# Side-chain changes in a nanobody against toxin YoeB

The target is YoeB, the toxin of a bacterial toxin–antitoxin pair. Its binding site combines β-strands, flanking helices and loops, with nonpolar side chains lying among charged ones.

Target sequence: MEIRLSREIDQYLKKIKKKDKKLFKRIVKQFALFKIDPKHRSLRVHKLSGRLKNYWSISISKDIRIIYLLRREDEAYFFDIGTHDEVYRK

Starting nanobody sequence: AVQLQASGGGFVQPGGSLRLSCAASGFTVNDYTLGWFRQAPGKEREFVSYIRRGGSGTYYEDSVKGRFTISRDNSKNTVYLQMNSLRAEDTATYYCAARRGFFFINGFDEGAYWGQGTQVTVSS

In silico complex, binder last:
Amino acid sequence: MEIRLSREIDQYLKKIKKKDKKLFKRIVKQFALFKIDPKHRSLRVHKLSGRLKNYWSISISKDIRIIYLLRREDEAYFFDIGTHDEVYRK
Amino acid sequence: AVQLQASGGGFVQPGGSLRLSCAASGFTVNDYTLGWFRQAPGKEREFVSYIRRGGSGTYYEDSVKGRFTISRDNSKNTVYLQMNSLRAEDTATYYCAARRGFFFINGFDEGAYWGQGTQVTVSS
């Protein structure tokens, strides 16, 4: 699975690399797992519903999920971040 | 030029009400998630409320839930915050913001447009 990041996500990751190295290492680990096995249990992958039904999320911290869409079978585009509760509400 | 103009702040006694407005110019709000944030002196800016693009989904920080109501009027290119049962701890500069994503959280606001603030002071 190939990964592409929106400009907003790229800017966020650069900020987190400076501000919170522990979180940054966790995010890098989650992306590495996603590239190898996008359904890996620790990613806690979830397909969104309702008006967001074409999007998916994976966990990047206890309360924070990152949102992606599939452009093709082999490419995921990550573009948004929400809390666990926001992502699971319709 | 893109601008968000917040207004409607002022002085009010505890238990009182205010209605904030934020008018957008230079873009249409229709495809934007719109939010209110606040910052008290010496504190970090904090999330207050947002209203999702493409619908009426609304989200509130716990301390304002049931007291504040966010709404939008796309025909007037404006977002509102009705603030009821105001408390001293609500005293802050209030900012409106717009972004194209579906969510607003503290710590992820990259790509957002920000308005200039309007002061809300709650004091007896």

All structures and outcomes here are computed, and none is measured in an assay. Residues are numbered sequentially along each chain, without an antibody numbering scheme.

The starting nanobody engages mainly through its CDR3 loop. Its F102, F103 and F108 rest against the target, while R99 and E110 form salt bridges with target D80 and K15, respectively. CDR2 reaches target R51, E86 and R89. Each mutant is built from and compared with the current lead, initially this design.

## F108K

Problem: Describe the change in predicted affinity resulting from F108K.

Solution: Predicted affinity falls sharply. Binder F108, in CDR3, lies against target E8, I9, Y12, D80 and I81, whereas the lysine mutant has no reliable placement. Despite the nearby acids, the isoleucines and tyrosine probably favor a nonpolar ring over a charge.

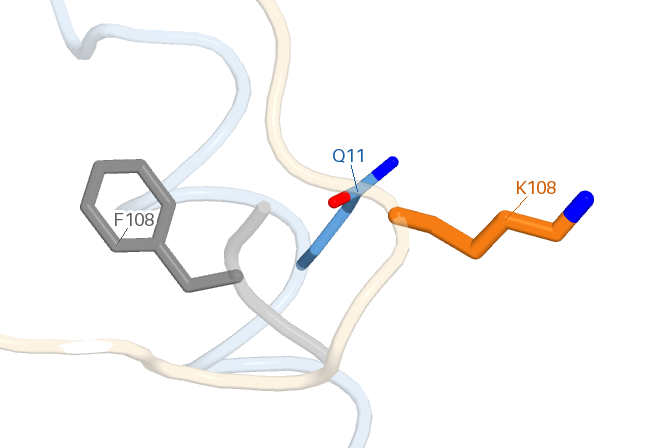
F108K near target Q11, with the old binder overlaid on the new pose, the old side chain gray, the new one orange and target residues blue. Throughout, dashed lines are the polar contacts of just the one model drawn; only those that persist from model to model count as bonds in the text.

## G101Y

Problem: Is G101Y predicted to leave binding intact?

Solution: No, it severely impairs modelled binding. Binder G101, in CDR3, only grazes target D80, yet with tyrosine the docking becomes uncertain. The loop may need glycine's small size or backbone freedom to position the neighboring phenylalanines.

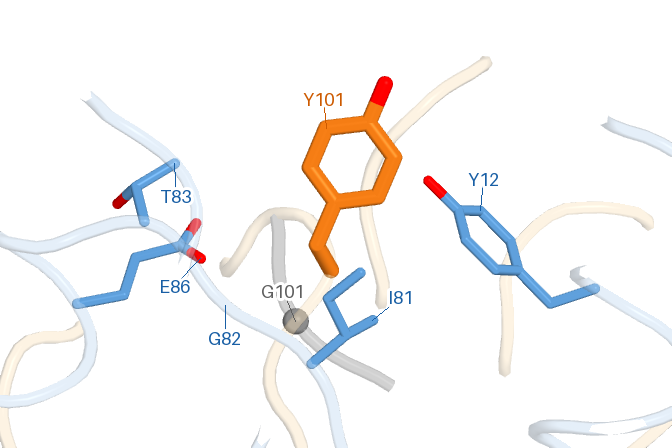
G101Y, with the old binder overlaid on the new pose, beside target Y12, I81, G82, T83 and E86.

## G101P/N106H/D109A

Problem: Would G101P/N106H/D109A be expected to bind more weakly than the current lead, or more strongly?

Solution: Far more weakly, by prediction. These CDR3 residues make little contact in the lead: G101 brushes target D80, D109 brushes target K15, and N106 has no consistent partner. The mutant cannot be placed confidently. Proline may distort the loop, but its effect cannot be separated from the other changes.

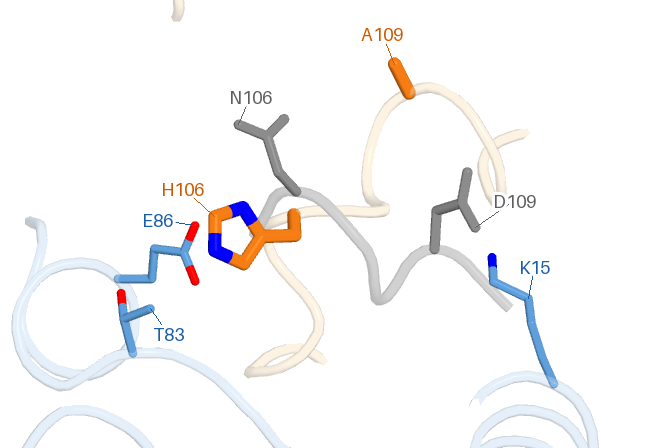
N106H and D109A with target K15, T83 and E86.

## F108N

Problem: What is the expected affinity change for the F108N mutant?

Solution: A large decrease is expected. The binder loses the ring that meets target I9, Y12 and I81, and no dependable pose emerges. Since neutral asparagine also fares badly, lost nonpolar bulk explains both changes at this position better than charge alone.

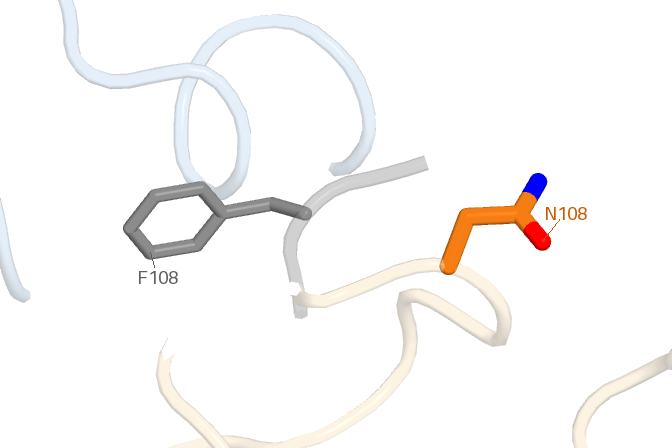
F108N, with the old binder overlaid on the new pose and no target residue close enough to draw.

## S56Y/R99K/G111K

Problem: Describe how predicted affinity responds to S56Y/R99K/G111K.

Solution: Predicted affinity drops steeply. In the lead, binder S56 in CDR2 skims target R51, while in CDR3 R99 pairs with target D80 and G111 skims target E8 and Q11. The mutant's placement is unresolved. Lysine may not reproduce arginine's salt-bridge geometry, or the larger residues at 56 and 111 may crowd the interface.

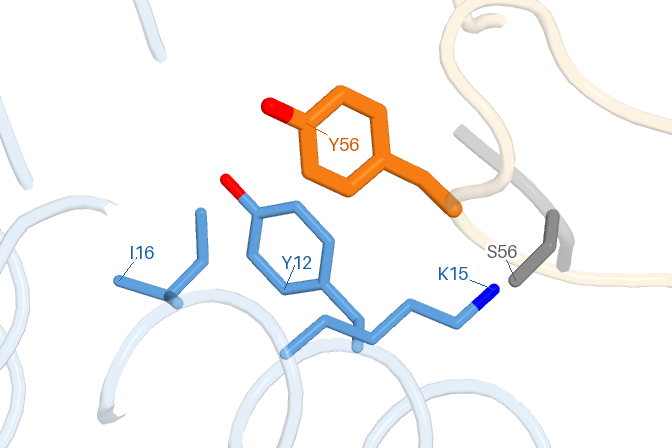
S56Y, with the old binder overlaid on the new pose, beside target Y12, K15 and I16.

## G55Y

Problem: Does G55Y leave predicted binding intact?

Solution: Yes, and it improves predicted binding, so this mutant becomes the current lead. Binder position 55, in CDR2, makes only glancing contact with target R51 as either glycine or tyrosine. That contact does not explain the gain.

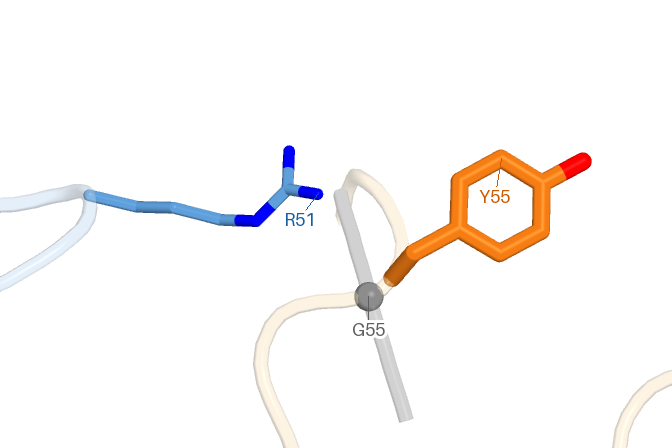
G55Y beside target R51.

## L34M

Problem: Would L34M be predicted to bind more weakly than the current lead, or more strongly?

Solution: Probably neither; the predictions are roughly equal, and the change is not kept. Binder residue 34, in CDR1, has no lasting target contact as leucine or as the similarly nonpolar methionine. A hydrogen bond from the binder's T58 backbone to target R89 disappears, which suggests that this bond is dispensable here.

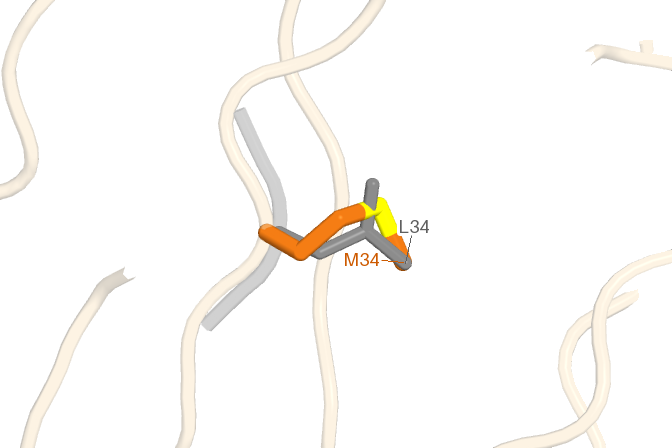
L34M, with no target residue close enough to draw.

## Y55S/G57T/I105G

Problem: What affinity change is expected for Y55S/G57T/I105G?

Solution: An increase is expected, and this mutant becomes the current lead. In CDR2, S55 settles against target R51, which tyrosine only grazed, and T57 gains a light touch on target R89. In CDR3, glycine gives up I105's packing against target I81, G82 and T83, but binder N106 gains hydrogen bonds to target E86 and the I81 backbone. Glycine may let its neighbor move into place, although no change is tested alone.

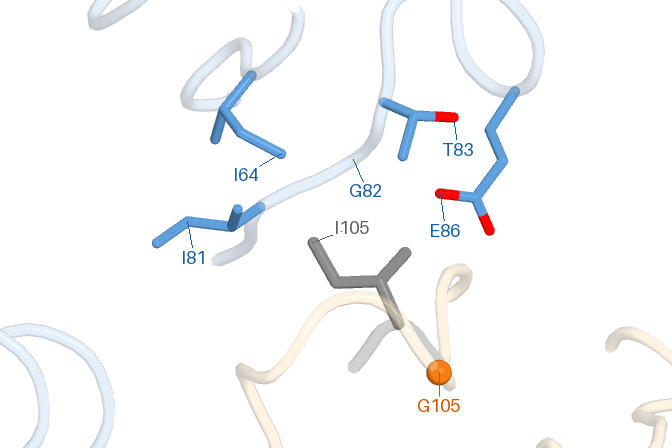
I105G with target I64, I81, G82, T83 and E86.

## S55D/F103Y/F108E

Problem: Describe the effect of S55D/F103Y/F108E on predicted affinity.

Solution: Predicted affinity falls greatly. In the lead, binder S55 meets target R51, and F103 nestles among target L52, I67, D80, I81, G82, E86 and V87. The mutant has no trustworthy pose. Replacing binder F108 could suffice, given the earlier single changes, and a hydroxyl at 103 may also be costly to bury.

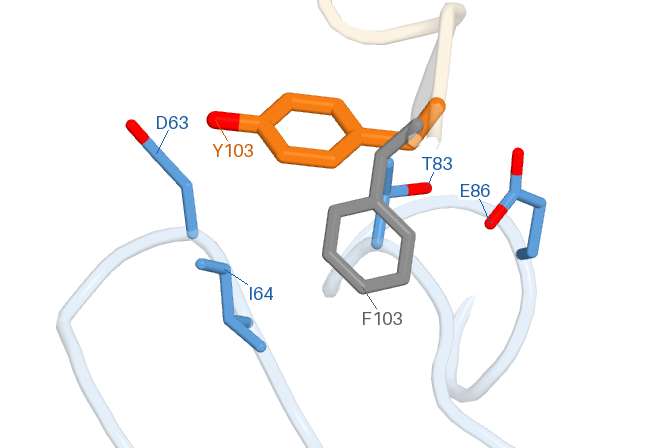
F103Y, with the old binder overlaid on the new pose, beside target D63, I64, T83 and E86.

## G54R/S55K/T58E

Problem: Is binding expected to remain intact with G54R/S55K/T58E?

Solution: No, predicted binding is badly impaired. In CDR2, K55 still lies against target R51, but positions 54 and 58 lose their backbone hydrogen bonds to target R51 and R89, respectively. Binder N106 also loses its bond to target E86. Added positive charge beside the target's R51 plausibly unsettles the loop.

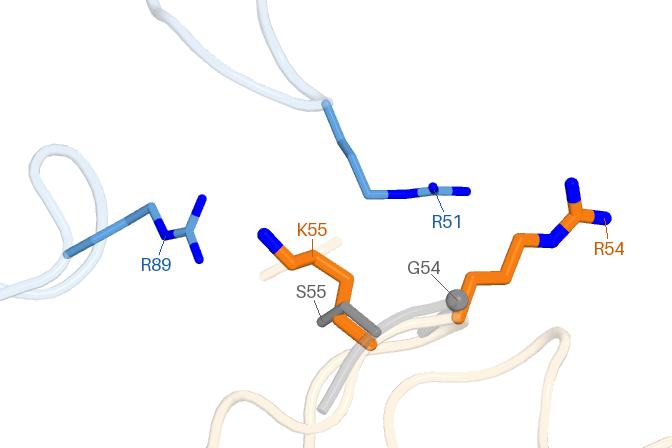
S55K and G54R with target R51 and R89.

## F102K/E110M/G111H

Problem: Would modelled binding be weaker or stronger for F102K/E110M/G111H than for the current lead?

Solution: Much weaker, most likely. In the lead, binder F102 covers target L52, Y55 and F79 and hydrogen-bonds through its backbone to target D80. Binder E110 lies along target E8, Q11 and Y12 and pairs with K15, while binder G111 makes scant contact. The mutant finds no convincing pose, perhaps because it removes both an aromatic ring and a salt bridge.

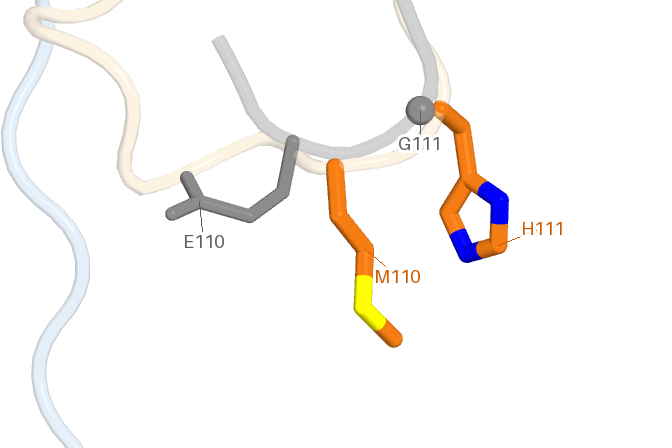
E110M and G111H, with the old binder overlaid on the new pose and no target residue close enough to draw.

## Y59D

Problem: What is the expected affinity change for Y59D?

Solution: A large predicted decrease. Binder Y59, in CDR2, leans on target E86 and R89, and with aspartate the complex cannot be modelled confidently. Aspartate could in principle pair with the arginine, but it lacks the ring's broad surface and may be repelled by the glutamate.

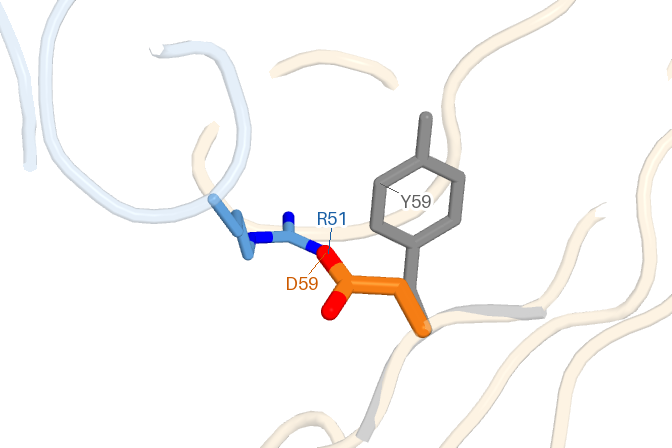
Y59D, with the old binder overlaid on the new pose, beside target R51.

## S56G/F104W/N106G

Problem: Describe what S56G/F104W/N106G does to predicted affinity.

Solution: Predicted affinity falls a long way. In the lead, binder S56 has no stable contact and F104 only brushes target E86, but N106 hydrogen-bonds to target E86 and the I81 backbone. The mutant's docking is uncertain. Losing the asparagine is a plausible cause, though tryptophan's bulk or extra loop flexibility could contribute.

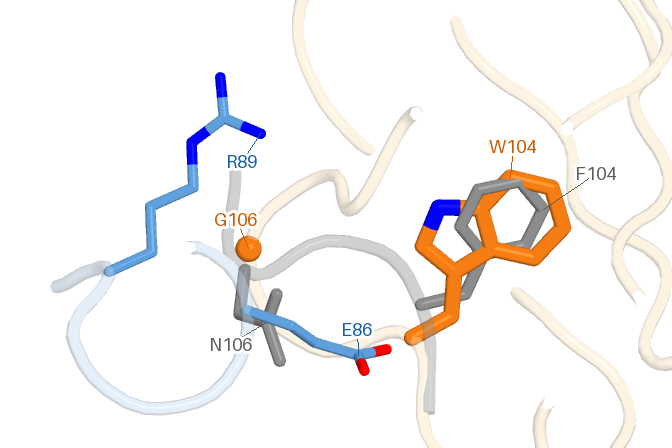
N106G and F104W, with the old binder overlaid on the new pose, beside target E86 and R89.

## G54W/Y59R/F103H

Problem: Does G54W/Y59R/F103H leave modelled binding intact?

Solution: No, it greatly weakens predicted binding. The nanobody shifts, its W54 and R59 hold no steady contacts, and H103 keeps only target G82 from phenylalanine's broad patch. Binder S55 also loses its packing on target R51, while binder T58 and N106 lose hydrogen bonds to target R89 and I81. Histidine may be too small and polar for the patch, but the three effects are entangled.

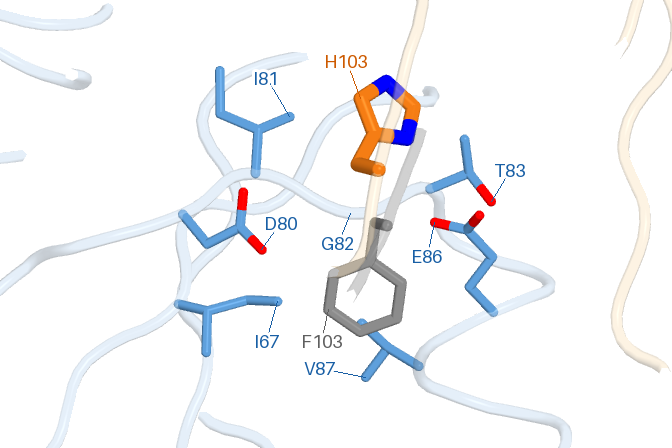
F103H with target I67, D80, I81, G82, T83, E86 and V87.

## Y59R/F103K/F108N

Problem: Is Y59R/F103K/F108N predicted to bind more weakly than the current lead, or more strongly?

Solution: Far more weakly, in all likelihood. Three binder rings that lie against the target become charged or polar, and no reliable pose remains. F108N is already very damaging alone, so this mutant says little about the separate costs at 59 and 103.

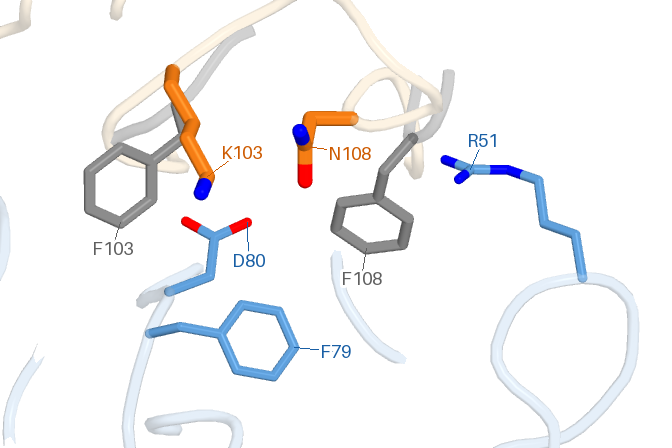
F103K and F108N, with the old binder overlaid on the new pose, beside target R51, F79 and D80.

## G54Q/S55D/E110Y

Problem: What change in affinity is expected for G54Q/S55D/E110Y?

Solution: A decrease is expected, though a milder one than the previous mutant's. The nanobody shifts, and its Q54 and D55 lose touch with target R51 despite aspartate's complementary charge. Binder Y110 keeps neither glutamate's packing nor its salt bridge to target K15, and hydrogen bonds from binder N106 and G107 vanish. Disturbance of either loop could be responsible.

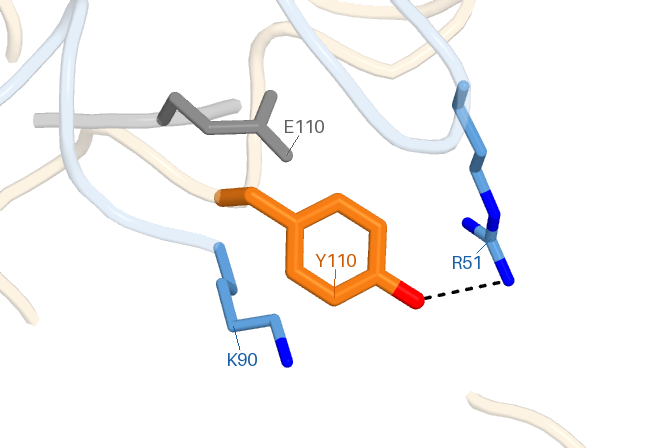
E110Y, with the old binder overlaid on the new pose, beside target R51 and K90.

## What this target wants from a binder

The best design is the Y55S/G57T/I105G mutant, which differs from the start by G55S/G57T/I105G. Its predicted binding is far better than the start's, and its interface is modelled with moderate confidence.

Final sequence: AVQLQASGGGFVQPGGSLRLSCAASGFTVNDYTLGWFRQAPGKEREFVSYIRRGSSTTYYEDSVKGRFTISRDNSKNTVYLQMNSLRAEDTATYYCAARRGFFFGNGFDEGAYWGQGTQVTVSS

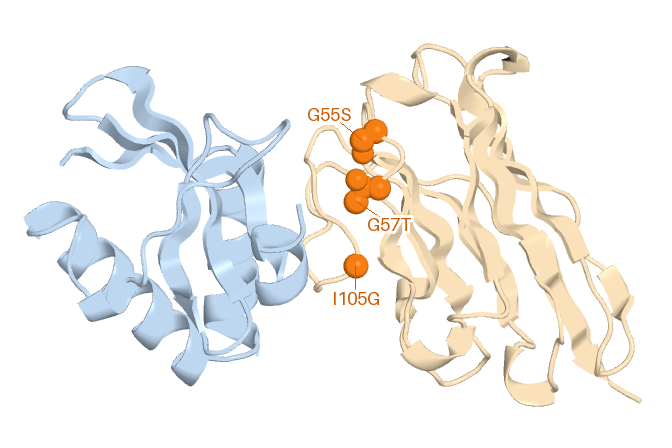
The final complex, with the target pale blue, the binder pale orange and side chains that differ from the start as orange spheres.

The predictions favor an aromatic core on the binder: F102 against target L52, Y55 and F79; F103 against target L52, I67, I81 and V87; F108 against target I9, Y12 and I81; and Y59 against target E86 and R89. Single changes support F108 and Y59, whereas the evidence for F102 and F103 comes from combinations.

Around this core, the favored design pairs binder R99 with target D80, binder E110 with target K15, and binder N106 with target I81 and E86. It keeps glycine at binder 101 and 54, and benefits from S55, G57T and I105G as a group.

The predictions argue against replacing the core rings with charged or polar side chains and against bulk at binder 101. More tentatively, they disfavor enlarging binder 54, placing either charge at binder 55, or removing the side chains that form the salt bridges and hydrogen bonds around the core.